Client: The target is UPF0102 protein D0544_09950, from Pseudomonadota.

Target sequence: MRWILKQKFNRGQLAENQALSFLQRQGLHLLTRNYAWRGGELDLVMETEGTIVFVEVRQRTSACYGTAQESLSSHKRQRLIQCAQHYLQTQQLCHKPCRFDVLAANGKPRSGQFDFDWIQNAITL

Starting nanobody sequence: EVQLVESGGGLVQPGGSLRLSCAASGRTFSIYATGWFRQAPGQEREFVALIQISTGITDYSDSAKGRFTISRDNAKNTVYLQMNSLKPEDTGVYFCAAKTGMFGAFEYWGQGTQVTVSS

Computed backbone of the complex, before any changes:
């Protein structure tokens, strides 16, 4: 049981670490990771050209933006938006433009390498 | 559309005070936040302060904290910037700007009002 849970955490962390490296190669800079507030969690908070980019990293077994309506249910979406707003207020970044992106991780566990589908502006409003 | 008109700029000695006003007209219900930015000659425009219209939540740059206060009068669709303890480095053109949502950039800008701090 604990070994299986540890394997799941390691694979989630691997996908997130590779997502971070992928975004950094695209010119984004990391501000923070795994920021949590009131039941919401921001996987990666990045910055590019003065824009704050909140990134949700999803593995291939998770629904992508267009098919992830239940995983981006109105409650989850609201918690993410509220968490992002709290981050911006706490860091005094409310004056910056911001957006919310999804990075869908596709890959085989044996290879340890993920391909990413980058869906920019996945949450509007 | 939203239109913004600044007023209240002028010449003041170091240590003095000025109060800037930003009057909004048009589709003012669409405004999420109104802010002040400033630009000194040869410098990029920089953030000074903002206020979220419905909540009253404020944010300030490091240079403004403790000296400047942003406030609102929603009945008049007007946002104010009270600037105290002014320094020569506060000199510049002050712009009022508005954004219509949490996401995105400030879309609407005034033409600016000059603030000059010198003896």
């Amino acid at each position: 049981m604990r070994w299986i849970l540890k394997q799941k955490f390691n694979r989630g962390q691997l996908a997130e670490n590779q997502a971070l490296s992928f975004l950094q190669r695209q010119g984004l800079h990391l501000l923070t990771r795994n920021y949590a507030w009131r039941g919401g969690e921001l996987d990666l908070v990045m910055e590019t050209e003065g824009t704050i980019v909140f990134v949700e990293v999803r593995q291939r077994t998770s629904a992508c933006y267009g098919t992830a309506q239940e995983s981006l249910s109105s409650h989850k979406r609201q918690r993410l938006i509220q968490c992002a707003q709290h981050y911006l207020q706490t860091q005094q970044l409310c004056h910056k433009p911001c957006r919310f992106d999804v990075l869908a991780a596709n890959g085989k566990p044996r290879s340890g390498q993920f391909d990413f589908d980058w869906i920019q502006n996945a949450i509007t409003l | 559309e939203v239109q913004l008109v600044e007023s209240g700029g002028g010449l003041v000695q170091p240590g003095g005070s000025l109060r800037l006003s930003c009057a909004a007209s048009g589709r003012t219900f669409s405004i999420y936040a109104t802010g002040w930015f400033r630009q000194a000659p040869g410098q990029e425009r920089e953030f000074v302060a903002l206020i979220q219209i419905s909540t009253g939540i404020t944010d300030y740059s490091d240079s403004a904290k403790g000296r400047f206060t942003i406030s609102r009068d929603n009945a008049k669709n007007t946002v104010y910037l009270q600037m105290n303890s002014l320094k020569p480095e506060d000199t510049g053109v002050y712009f009022c700007a508005a954004k219509t949502g949490m996401f995105g950039a400030f879309e609407y800008w005034g033409q600016g009002t000059q603030v000059t701090v010198s003896s």

Consultant: Every structure and binding outcome here comes from computation, not experiment.

Client: Explain what L50V does to the nanobody's binding.

Consultant: It impairs predicted binding. Binder L50, in CDR2, rests against C94 and H95 in a target loop, and with valine the complex has no reliable predicted arrangement. Valine is shorter and probably cannot reach that loop as well. The starting sequence remains the working design.

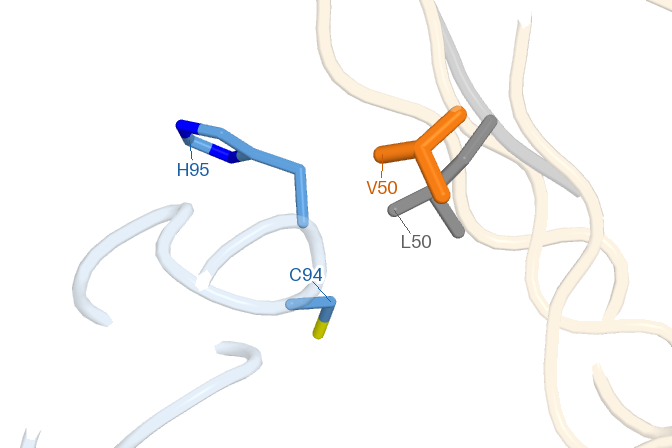
L50V is shown near target C94 and H95, with the old side chain gray, the new one orange and target residues blue. Here and below, any dashes link polar atoms that lie close in one sampled model; the text counts only contacts that most of the models share.

Client: I'm thinking about D59N with M102Y. Worth it?

Consultant: Probably, yes. A gain in binding is predicted, and both mutations enter the working design. In CDR2, D59 touches target Q92 and hydrogen-bonds to the C94 backbone, whereas the neutral N59 bonds to target Q89 and lies against C94. In CDR3, M102 meets A84 and Q85 on a target helix, while Y102 covers Q85 and L88 and bonds to the Q85 backbone.

Nearby, binder K99 gains a hydrogen bond and F103 gains contacts, although binder K65 and G104 lose bonds. Both new side chains can donate hydrogen bonds, which may suit this surface, but neither can take the credit alone.

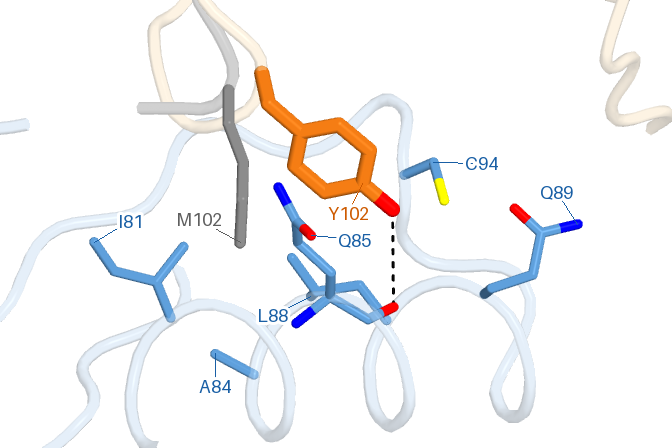
M102Y is shown with target I81, A84, Q85, L88, Q89 and C94.

Client: Does I57L give better affinity than the working design has?

Consultant: No, predicted affinity is about equal. In CDR2, I57 only grazes target Q89. Leucine makes fuller contact, but binder N59 loses its hydrogen bond to that same glutamine, so the effects may cancel. This step leaves I57 in place.

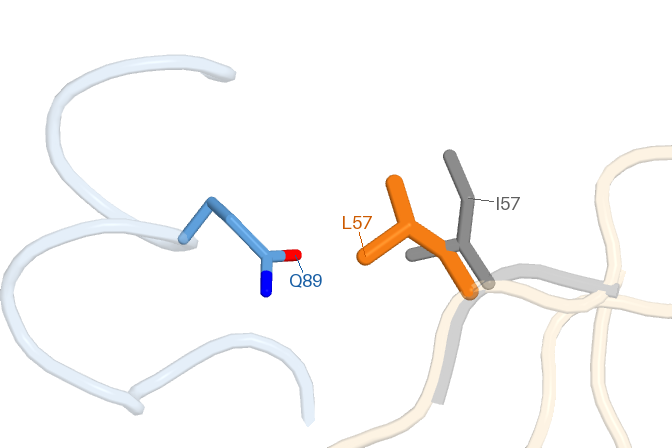
I57L is shown beside target Q89.

Client: What happens to binding if we go with F106M?

Consultant: It is predicted to improve, so M106 is kept. Either side chain at this CDR3 position lies against target H95. With methionine, binder framework residue F37 also reaches H95, and the backbone of binder Y60 bonds to target Q92. Binder L50 loses touch with H95, and F103 with target F54. A flexible chain in place of a rigid ring may let the framework settle closer to the target loop.

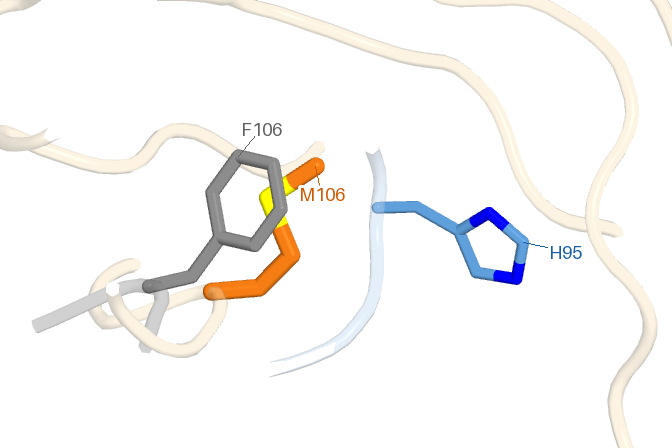
F106M is shown beside target H95.

Client: True or false: on the working design that now carries M106, I57L changes binding very little.

Consultant: False; predicted binding improves, and L57 is carried forward. Both side chains only brush target Q89, but the neighbors gain. Binder Q52 bonds to Q89, while binder N59 bonds to the Q89 backbone and contacts target Q92. The same mutation makes no clear difference alongside F106, so its value seems to depend on how the rest of the binder sits.

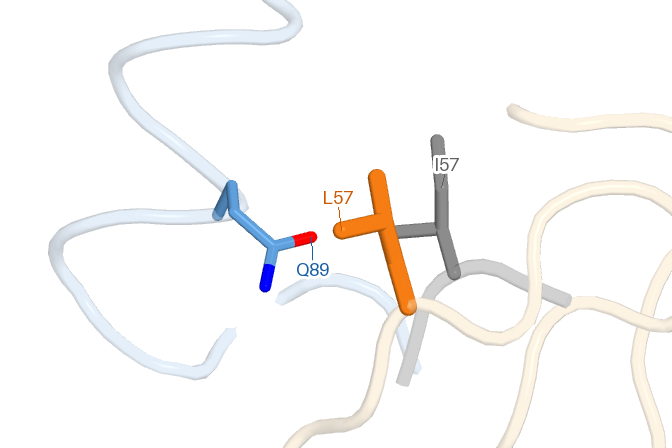
I57L is shown with target Q89.

Client: Explain what N59D with Y102M does to binding.

Consultant: It greatly impairs predicted binding, and the pair is dropped. Both mutations restore starting residues. Binder D59 still touches target Q92, but lacks asparagine's hydrogen bonds to Q92 and the Q89 backbone. Binder M102 still covers target Q85 and L88, but lacks tyrosine's bond to the Q85 backbone. The backbones of binder T58 and Y60 lose their bonds too. G104 regains one to target C98, apparently too little to offset the thinner polar network.

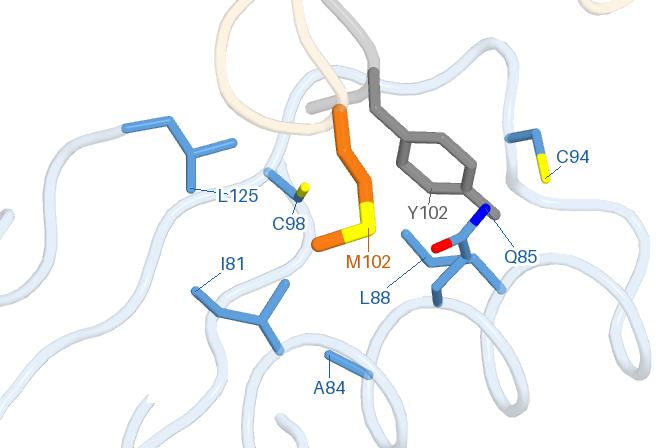
Y102M is shown with target I81, A84, Q85, L88, C94, C98 and L125.

Client: Would A105V be worth making?

Consultant: Probably not; binding is predicted to fall, so A105 stays. Alanine and valine both meet target P97 from CDR3, but with valine the adjacent binder M106 loses contact with target H95. The branched side chain may be too bulky here and nudge CDR3 out of place.

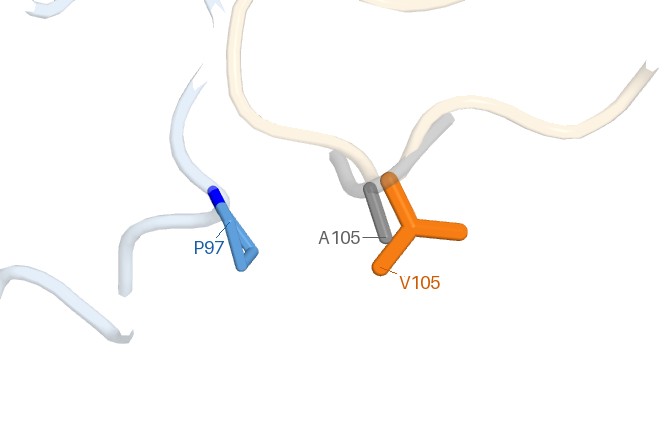
A105V is shown beside target P97.

Client: Does N59H give better affinity than the working design has?

Consultant: No, predicted affinity is much poorer, and N59 is retained. Histidine touches target Q89 and C94 without reproducing asparagine's hydrogen bonds to Q92 and the Q89 backbone. Binder Y60 and K65 also lose their hold on Q92, and Y102 loses its bond to target Q85. Histidine is polar too, so the size and geometry of the small amide are probably what matter.

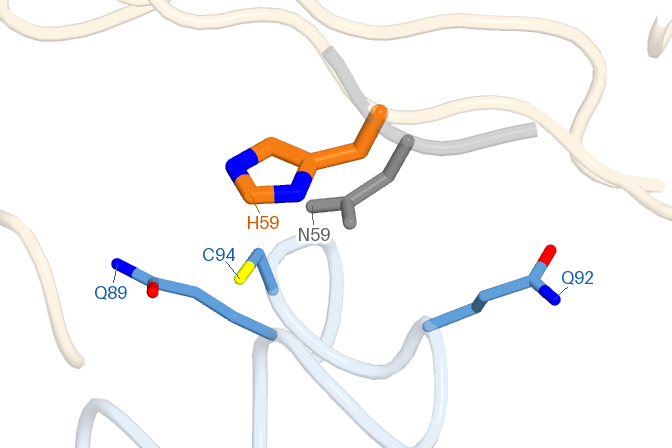
N59H is shown with target Q89, Q92 and C94.

Client: What happens if we go with L57Y and F103Y?

Consultant: Modelled binding gets far weaker, and neither is kept. In the working design, L57 just skims target Q89, while F103 in CDR3 nestles among target I81, A84, Q85, L88, C98, F100 and L125 and shares a backbone hydrogen bond with C98. That largely nonpolar pocket between helix and strand may be a costly place to bury tyrosine's hydroxyl. However, the variant cannot be placed on the target with confidence, and L57Y could contribute.

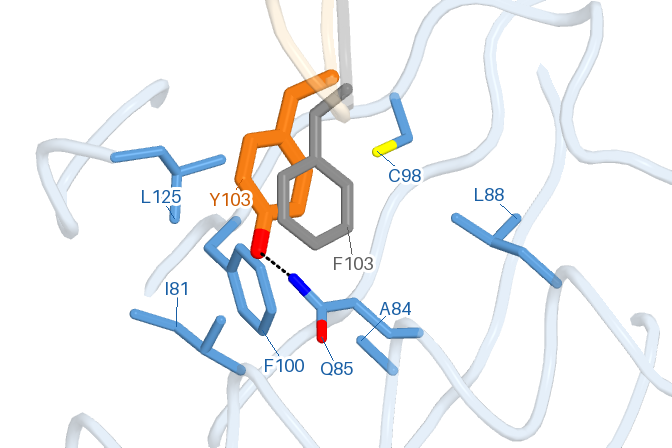
F103Y is shown with target I81, A84, Q85, L88, C98, F100 and L125.

Client: True or false: L57Y with F103I changes binding very little.

Consultant: False; predicted binding deteriorates sharply, so the working design stands. Binder I103 keeps contact with target C98 and F100 but loses the helix, L125 and the backbone bond, suggesting that it underfills the pocket. Binder Y57 leans on target Q89, while T58 and N59 lose hydrogen bonds there and N59 loses its bond to target Q92. Since this step and the previous one share L57Y, neither isolates position 103.

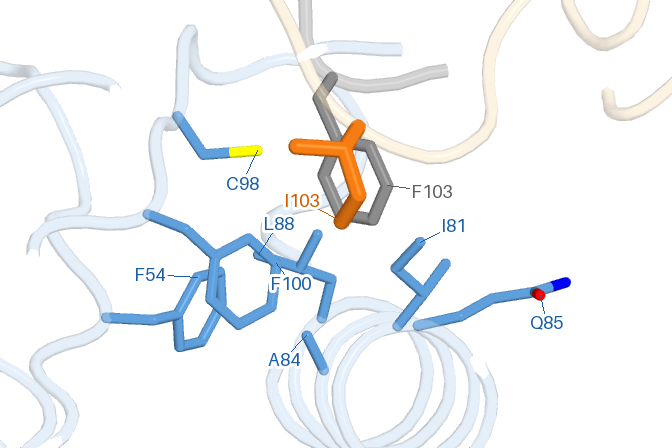
F103I is shown with target F54, I81, A84, Q85, L88, C98 and F100.

Client: Explain what Y102L with A105W does to binding.

Consultant: It severely impairs computed binding, and both are discarded. Binder L102 gives up the bond to the target Q85 backbone, though it spreads along the helix and forms a backbone bond with target L125. Binder W105 extends beyond target P97 to H95 and K96. New hydrogen bonds appear elsewhere, yet binder F37 leaves H95 and N59 loses its bonds to target Q89 and Q92. The added bulk may buy contacts at the expense of more valuable ones.

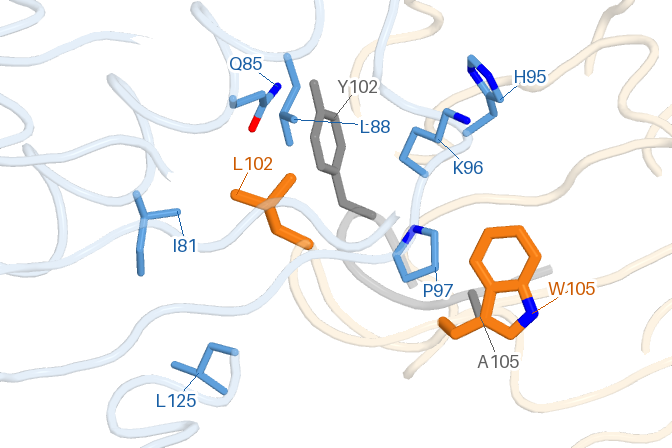
Y102L and A105W are shown with target I81, Q85, L88, H95, K96, P97 and L125.

Client: I'm considering F29S with T55D. Worth it?

Consultant: Probably, yes. Stronger binding is predicted, and both join the working design. Neither position 29 in CDR1 nor 55 in CDR2 consistently touches the target, before or after. Binder N59 trades its bonds to target Q92 and the Q89 backbone for bonds to the backbone of L93 and C94, and binder Y102 leaves target L88. An indirect effect on loop shape is possible, but the contacts do not establish the cause.

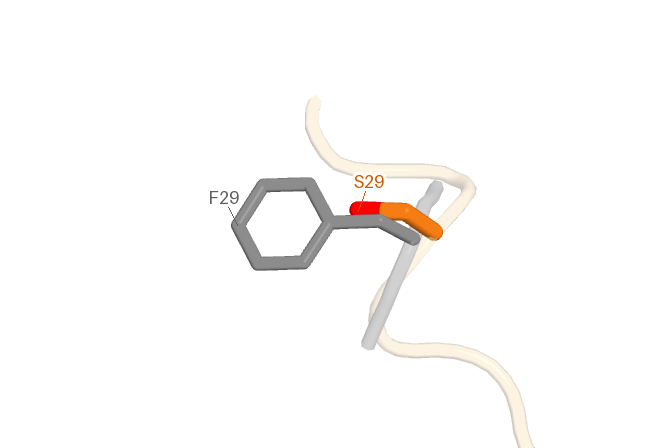
F29S is shown, with no target residue near enough to draw.

Client: Does I53W give better affinity than the working design has?

Consultant: No, about equal affinity is expected, and I53 stays. Neither residue at this CDR2 position makes lasting contact with the target, so the large ring presumably has nothing to grip.

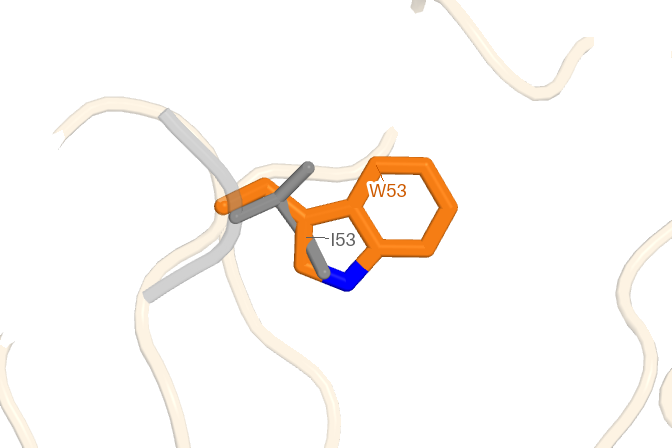
I53W is shown, with no target residue within drawing range.

Client: What happens to binding with L57S and M106N?

Consultant: It is predicted to get much weaker, so both are left out. In the working design, L57 lies against target Q89 and M106 against target H95. Shorter polar side chains would plausibly remove that packing, but the variant yields no dependable structure of the complex, and the two effects cannot be separated.

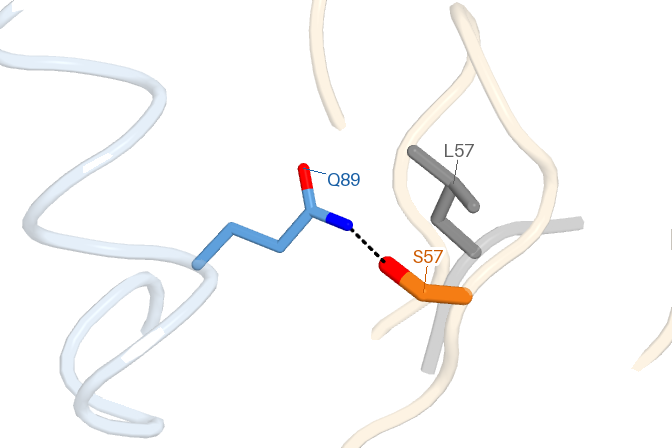
L57S is shown beside target Q89.

Client: True or false: Y32F with G104D changes binding very little.

Consultant: False; modelled binding improves, and both are adopted. Position 32 in CDR1 has no persistent target contact with or without its hydroxyl. In CDR3, D104 only grazes target K96 and P97, as glycine does, and the new contact is between binder Y102 and target C94. Aspartate might be attracted to K96 or restrain CDR3, but no salt bridge appears and the gain remains largely unexplained.

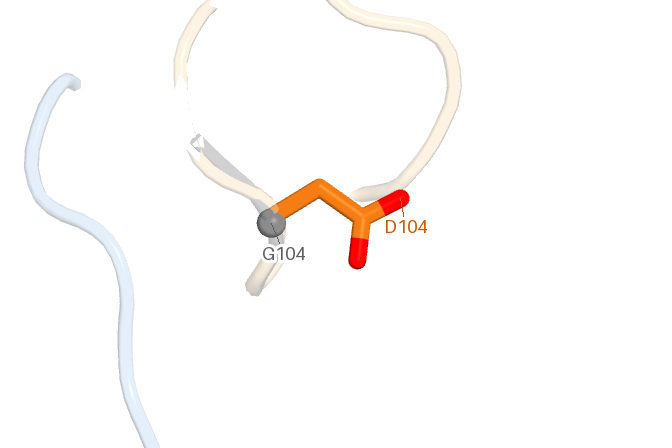
G104D is shown, with no target residue close enough to include.

Client: Explain what T58S with Y102F does to binding.

Consultant: It impairs predicted binding, so T58 and Y102 remain. Binder F102 contacts target Q85, L88 and C94, but has no hydroxyl and loses the bond to the Q85 backbone. In CDR2, S58 loses the backbone bond that T58 makes to target Q89. Binder N59 also shifts its bonding from the backbone of target L93 and C94 back to Q92 and the Q89 backbone. Either mutation could be responsible.

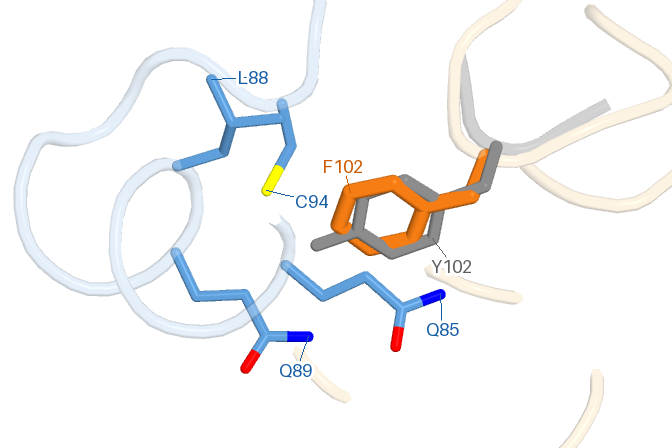
Y102F is shown with target Q85, L88, Q89 and C94.

Client: How about Y102N with A105L? Worth it?

Consultant: Probably not; a steep fall in binding is predicted, and neither is taken up. Binder N102 still touches target Q85 but loses the bond to its backbone and the contact with C94, perhaps because it lacks tyrosine's reach. Binder L105 meets target P97 as alanine does, though the A105V result suggests its bulk may also hurt.

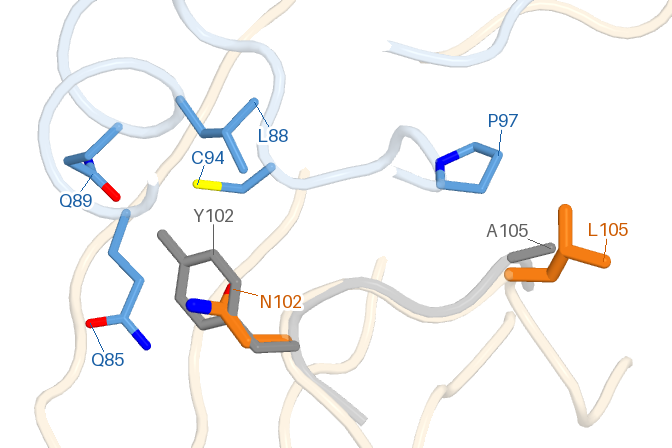
Y102N and A105L are shown with target Q85, L88, Q89, C94 and P97.

Client: Which design comes out best overall?

Consultant: The one carrying F29S, Y32F, T55D, I57L, D59N, M102Y, G104D and F106M. Its predicted binding is far better than the starting nanobody's, and its interface is modelled with confidence.

Final sequence: EVQLVESGGGLVQPGGSLRLSCAASGRTSSIFATGWFRQAPGQEREFVALIQISDGLTNYSDSAKGRFTISRDNAKNTVYLQMNSLKPEDTGVYFCAAKTGYFDAMEYWGQGTQVTVSS

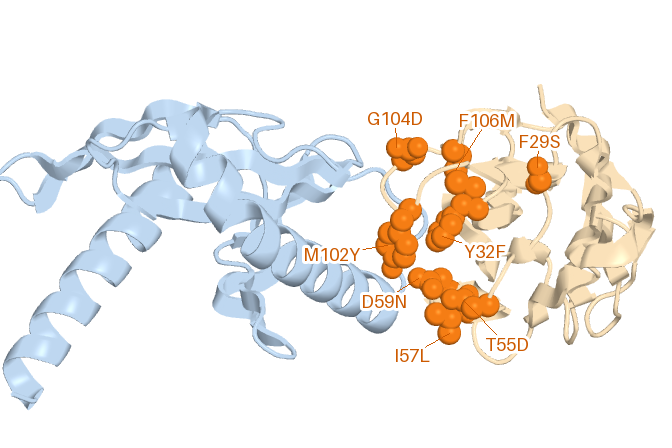
The whole final complex is shown with the target pale blue, the binder pale orange and side chains that differ from the start as orange spheres.

Client: What does this target want from a binder?

Consultant: The predictions favor a nonpolar anchor beside a network of hydrogen bonds. Binder F103 fills the pocket between the target's helix and strand, and Y102 offers both a ring for packing and a hydroxyl that can reach the target Q85 backbone, although the evidence for both comes from paired mutations. At binder position 59, they favor asparagine's compact amide, which bonds to target Q89 and the backbone of L93 and C94, supported by binder K99 and the backbones of T58 and Y60.

Around that core, they favor binder F37, F47 and L50 against target H95, leucine at 57 against target Q89, and a small alanine at 105 against target P97. Methionine is preferred to phenylalanine at 106, though it is not among the final design's steady contacts.

They disfavor shortening L50, putting histidine at 59 or enlarging A105, and every variant that replaces Y102 or F103 fares worse. Extra contacts are a poor guide when they displace the hydrogen bonds around N59, and a neutral mutation can deserve another look once the rest of the interface changes.